A minibinder on the surface of an HTH LytTR-type domain

The binder covered a patch of strands, loops and one short stretch of helix on an HTH LytTR-type domain-containing protein from Lachnospiraceae. This surface offered histidine and tyrosine rings, with arginines and lysines nearby. All structures and changes in binding described here were computed, not measured.

Target sequence: MRRNRQLFINTRNRGITIDADKILYIESVSRKVKIHTMQEIVEAYAALGELERQLGGSFYRCHRGYLVNMAHIREYKSDCITLTGGDTVYLTKKKYGEFVNTYMWYLQNGGAFSV

Starting binder, 94 residues: GMSLRELVRRFAEEIGGGNPKENFYRFFKKYYDYFKKNPKALYLLKMFYFRRVRRPFPEELWSDMPQPDEENDELFDEVYDLMDEAEELRRELQ

Predicted complex (target, then binder):
């Protein structure tokens, strides 16, 4: 049985625990990250690279400024990825082939590693 | 010619209220020759448009221009700093 990953974020005035499977995507803005979840957007001082390493698995770095959760992709095009809810993230032309291969592998493995 | 920082200042002054798509198109057309000769400026426009409009800047408008290396980390950092500067300047001008 696989455990759900949790991300702990300590902001200036609160600590927040976020279930990774509820994160849609994360974007860089003004030296912070905006963590877009199903319920809310959480701003934090963090680096996307560190969050990518911490979250792993279903998260794909489609652009230096965007980290997408493949569990919540609705569709993709050669230049962007659309999440459930309609938001889009930027996808570079150079990364398109790698993304498609990664996403197909993700889908082939059931999207999650549970029995 | 015009520096990239001067372009950012003009960006902040000229892209105000109203329809963001139309504002970006007008700005792009006004400085078309500059973008054609300056891939870093084009990258700035494309990313700023995406941040504001949440859609890619239409490829047919820029596909014949020299392309920026969007995989370059230093270029990314510079462009994102300039986007932040443009937003700060817009706020100060209001």
């Amino acid at each position: 049985m696989r455990r759900n990953r949790q991300l702990f974020i300590n902001t200036r005035n609160r600590g927040i625990t976020i279930d990774a499977d509820k994160i849609l995507y994360i974007e860089s803005v003004s030296r912070k990250v905006k963590i877009h979840t199903m319920q809310e957007i959480v701003e934090a001082y963090a680096a996307l690279g560190e969050l990518e390493r911490q979250l792993g698995g279903s998260f794909y770095r489609c652009h230096r400024g965007y980290l997408v959760n493949m569990a919540h992709i609705r569709e993709y095009k050669s230049d962007c990825i659309t999440l459930t809810g309609g938001d889009t993230v930027y996808l570079t032309k150079k990364k398109y082939g790698e993304f498609v291969n990664t996403y197909m592998w993700y889908l082939q493995n059931g999207g999650a590693f549970s029995v | 010619g015009m520096s990239l920082r001067e372009l950012v200042r003009r960006f902040a002054e000229e892209i105000g209220g109203g329809n963001p798509k139309e504002n970006f198109y007008r700005f792009f057309k006004k400085y078309y020759d500059y973008f054609k000769k300056n891939p870093k400026a084009l990258y700035l426009l494309k990313m700023f448009y995406f941040r504001r409009v949440r859609r890619p800047f239409p490829e047919e408008l820029w596909s014949d221009m020299p392309q920026p290396d969007e995989e370059n980390d230093e270029l990314f950092d510079e462009v994102y700093d300039l986007m932040d500067e443009a937003e700060e300047l817009r706020r100060e001008l209001q």

The binder's third and fourth helices met around target His63, while the loop between them reached Glu27, Tyr90 and Thr92. Each candidate carried one substitution and was compared with the template, the best design up to that point.

Binding was evaluated for Y43I, which was predicted to hurt it. Binder Tyr43, in the third helix, had hydrogen-bonded to target His63. Isoleucine is shorter and cannot make that bond, and the candidate could not be placed reliably on the target.

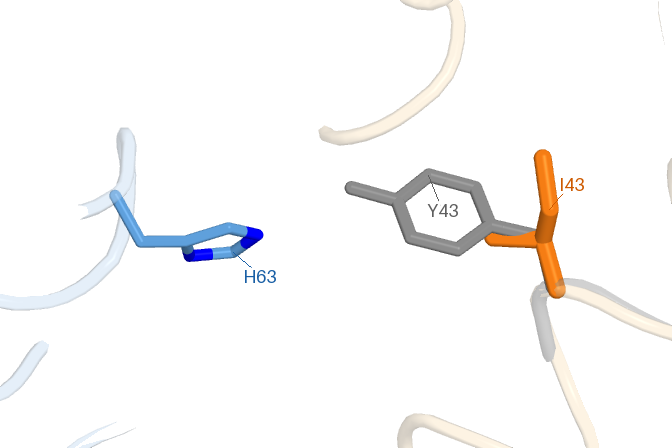
Y43I near His63, laid onto the template's pose, with the old side chain gray, the new one orange and target residues blue. Each close-up shows one of several predicted models, with close polar atoms joined by dashes; the text counts only contacts that most of the models share.

Under Y43E, the modelled interaction was strongly disfavoured. Glutamate can accept hydrogen bonds, but it is charged and lacks tyrosine's ring and reach. No trustworthy complex emerged, suggesting that polarity alone was insufficient beside target His63.

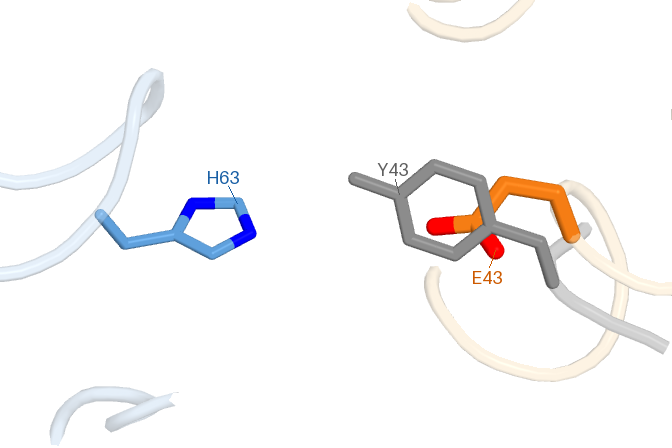
Y43E beside target His63.

The computed verdict on M47F was severely detrimental. Binder Met47, also in the third helix, had rested against target His63 and Tyr90. The new binding mode was uncertain, but a rigid ring may not have fitted where flexible methionine did.

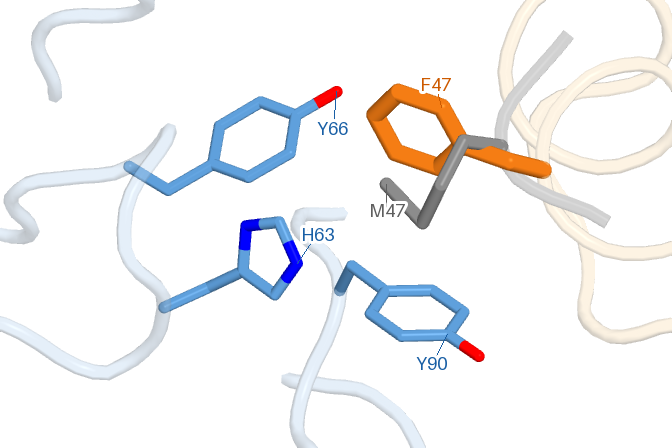
M47F with target His63, Tyr66 and Tyr90.

For E71D, predicted affinity declined. The shorter acid in the binder's loop kept its hydrogen bond to target Thr92 and added contact with Thr92 and Lys94. Elsewhere, binder Asp84 lost its hydrogen bond to target Ser30, which may have outweighed the local gain.

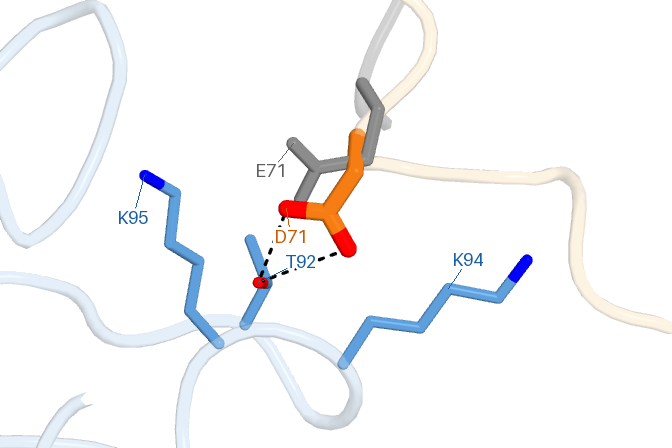
E71D with target Thr92, Lys94 and Lys95.

With R55K, the binder's modelled hold was essentially unchanged. Arg55, in the binder's loop, had sat near target Lys77, another positive charge. The replacement only grazed target Thr88, and binder Asp73 gained a backbone hydrogen bond to target Arg64. Neither difference earned it a place in the template.

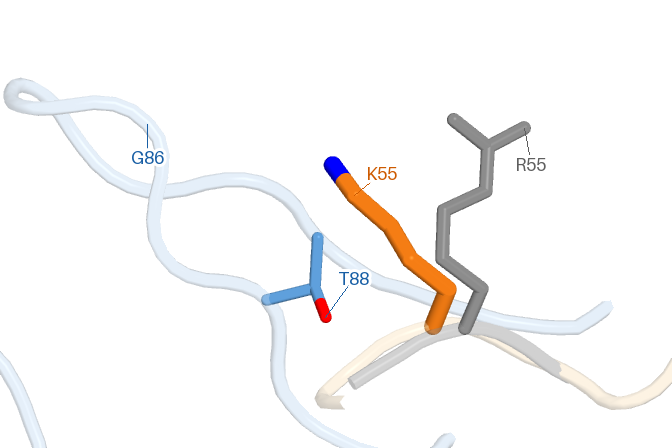
R55K with target Gly86 and Thr88.

As for D77E, the binder was expected to bind about as well as before. Asp77, in its fourth helix, had formed a salt bridge with target Arg64, whereas glutamate found no lasting partner. That bridge therefore seemed dispensable. The template kept aspartate.

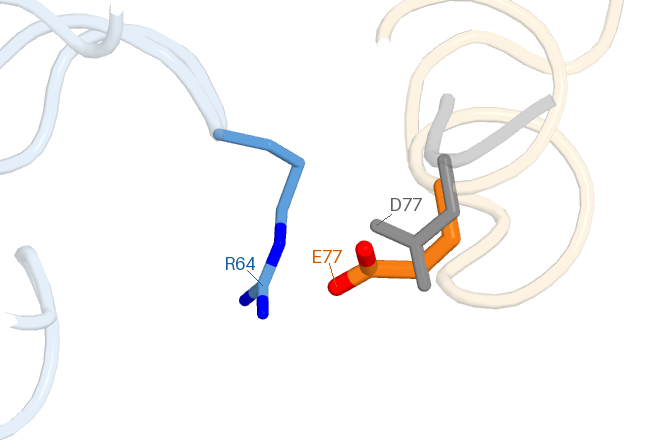
D77E near target Arg64.

On evaluation, Y43F greatly hurt predicted binding. Phenylalanine kept the ring but removed the hydroxyl that could bond to target His63, and the complex became uncertain. Together with isoleucine and glutamate, this suggested that binder position 43 needed a hydroxyl held at tyrosine's reach.

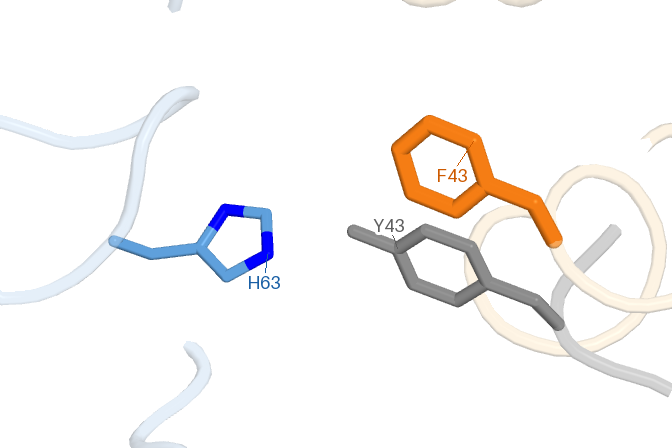
Y43F beside target His63.

Under Y80L, interaction was computed to be heavily disfavoured. Binder Tyr80 had leaned on target His63 from the fourth helix. Leucine gave no dependable pose, perhaps because it could not supply the broad, flat face of a ring.

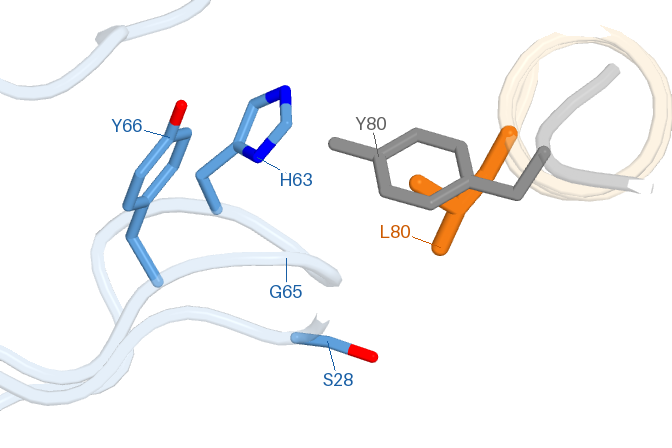
Y80L with target Ser28, His63, Gly65 and Tyr66.

The prediction for M47I was highly detrimental. Isoleucine is about methionine's size but branches near the backbone, and its complex was unresolved. As with phenylalanine, being hydrophobic was not enough: the space by target His63 and Tyr90 apparently suited a slender, flexible chain.

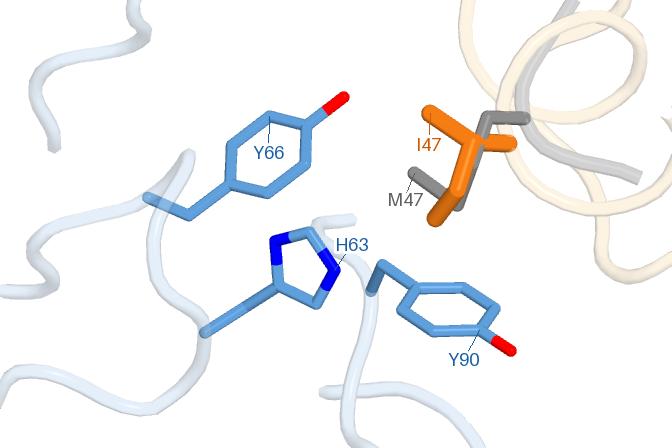
M47I with target His63, Tyr66 and Tyr90.

For E70L, expected affinity fell. Glu70, in the binder's loop, had hydrogen-bonded to target Tyr90; leucine merely brushed that residue and its neighbours, and the binder shifted. Binder Glu71, Phe76 and Tyr80 gained contacts with target Lys93, Thr92 and the Ser28 backbone, respectively. However, binder Tyr43 and Met47 lost His63, and Phe50 lost Tyr66. The glutamate may have helped keep the central contacts aligned.

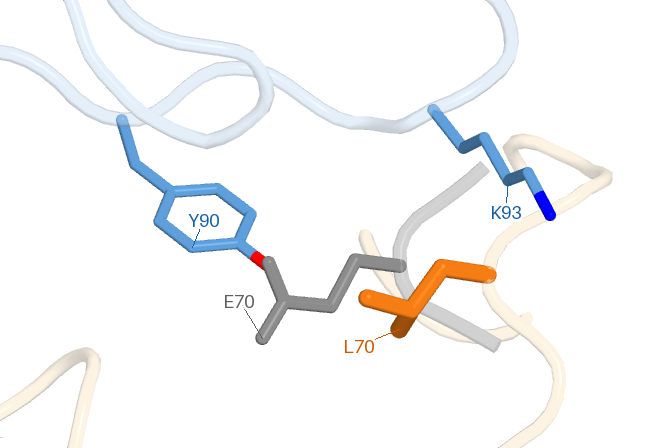
E70L near target Tyr90 and Lys93, with the old binder laid onto the new pose.

With R51W, the predicted hold was much weaker. Arg51, in the binder's third helix, had only skimmed target Ser28, Val29 and Ser30. No reliable placement was found with tryptophan, whose bulk may have crowded this strand and loop. Light contact did not necessarily mean spare room.

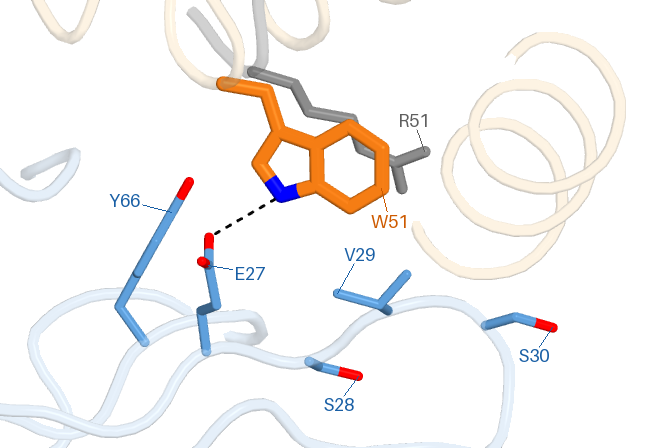
R51W with target Glu27, Ser28, Val29, Ser30 and Tyr66.

As for F76D, the binder was modelled as binding far worse. Phe76, in its fourth helix, had covered target His63, Arg64 and Gly65. Aspartate might in principle pair with the arginine, but the complex lost definition, suggesting that nonpolar coverage mattered more here.

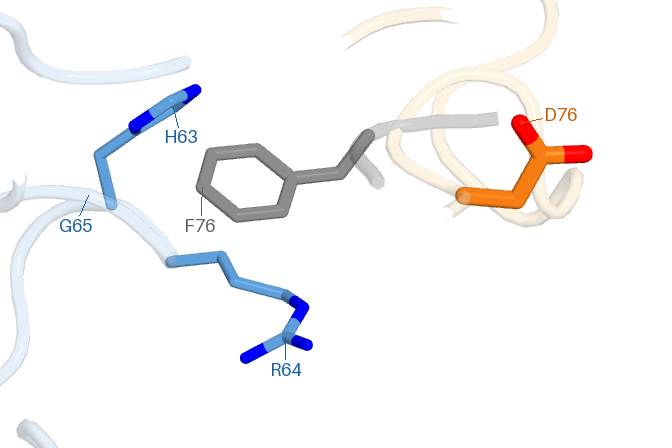
F76D near target His63, Arg64 and Gly65, laid onto the template's pose.

Binding was assessed for D77R, which was predicted to help greatly. The binder gave up this position's salt bridge to target Arg64, and the new arginine lay against target Arg31 despite their like charges. Binder Glu71 also lost its hydrogen bond to target Thr92. Arginines can stack their flat ends, but these contacts did not readily explain so large a gain. This candidate became the template.

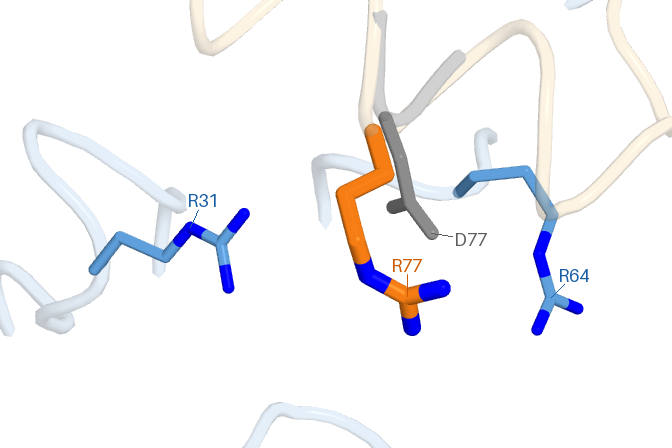
D77R with target Arg31 and Arg64.

Under Q67E, added to D77R, the computed interaction was favoured. Gln67, in the binder's loop, had lacked a consistent partner; glutamate settled against target Lys93 and formed a salt bridge, a plausible source of the gain. Binder Lys46 and Glu70 gained hydrogen bonds to target Tyr90 and Thr92, respectively, while Asp84 lost one to the Ser30 backbone. The template now carried both substitutions.

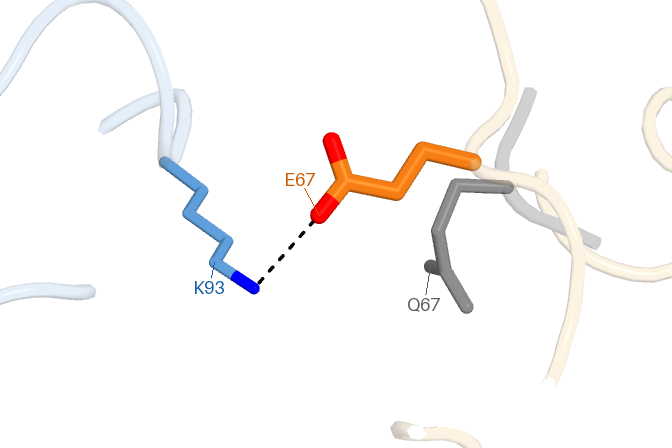
Q67E beside target Lys93.

The modelled verdict on R52E was detrimental. Neither arginine nor glutamate at this position in the binder's third helix kept contact with the target, so the interface offered no explanation. The charge reversal might have disturbed the binder itself.

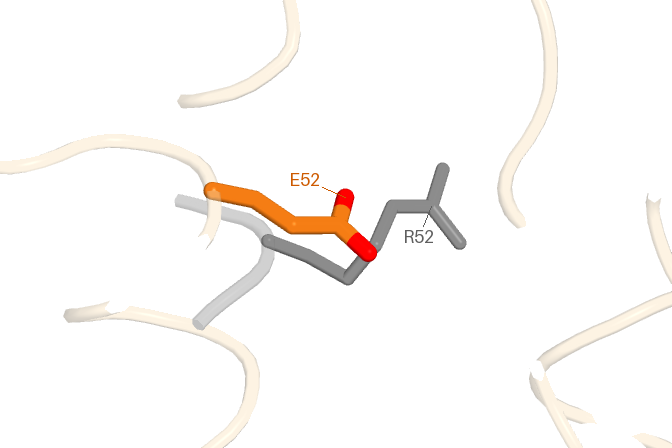
R52E, with no target residue close enough to be drawn.

For F50L, predicted affinity dropped sharply. From the third helix, binder Phe50 had nestled against target Tyr66, Thr88, Val89 and Tyr90. The smaller leucine probably left this site underfilled, though its pose was too uncertain to tell.

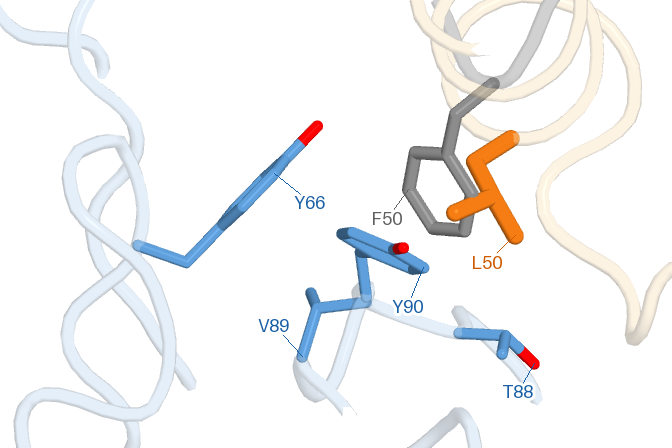
F50L with target Tyr66, Thr88, Val89 and Tyr90.

The best design overall carried D77R and Q67E. It was predicted to bind far better than the starting binder, with a confidently modelled interface.

Final binder: GMSLRELVRRFAEEIGGGNPKENFYRFFKKYYDYFKKNPKALYLLKMFYFRRVRRPFPEELWSDMPEPDEENDELFREVYDLMDEAEELRRELQ

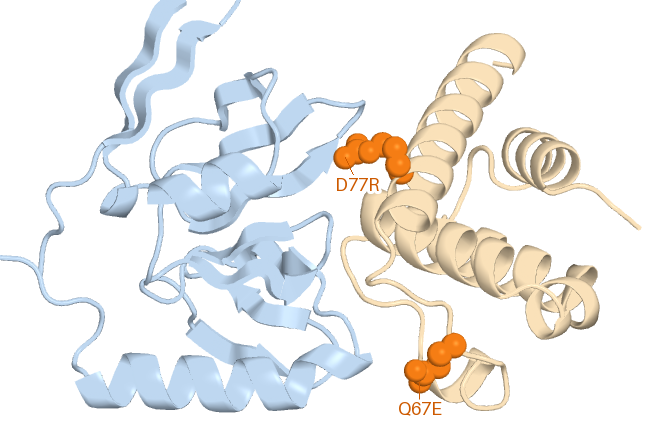
The whole final complex, with the target pale blue, the binder pale orange and side chains that differ from the start as orange spheres.

The predictions favoured a closely fitted core around target His63, Tyr66 and Tyr90. On the binder, this meant tyrosine with its hydroxyl at position 43, flexible methionine at 47, and aromatic rings at Phe50, Phe76 and Tyr80. Every substitution tried at those positions was unfavourable.

Around that core, the predictions favoured binder glutamates at 67 for target Lys93, at 70 for Tyr90 and Thr92, and at 71 over the shorter aspartate. Arginine outperformed both acids at 77, while lysine served as well as arginine at 55. The final model also paired binder Arg54, Glu59, Asp73, Asp81 and Asp84 with target Glu27, Lys93, Arg64, Arg31 and Ser30, respectively, although those positions went untested. The changes to avoid, on this computed evidence, were shrinking or charging the core rings, replacing the methionine with a stiffer side chain, making position 70 nonpolar, putting tryptophan at 51 and reversing the charge at 52.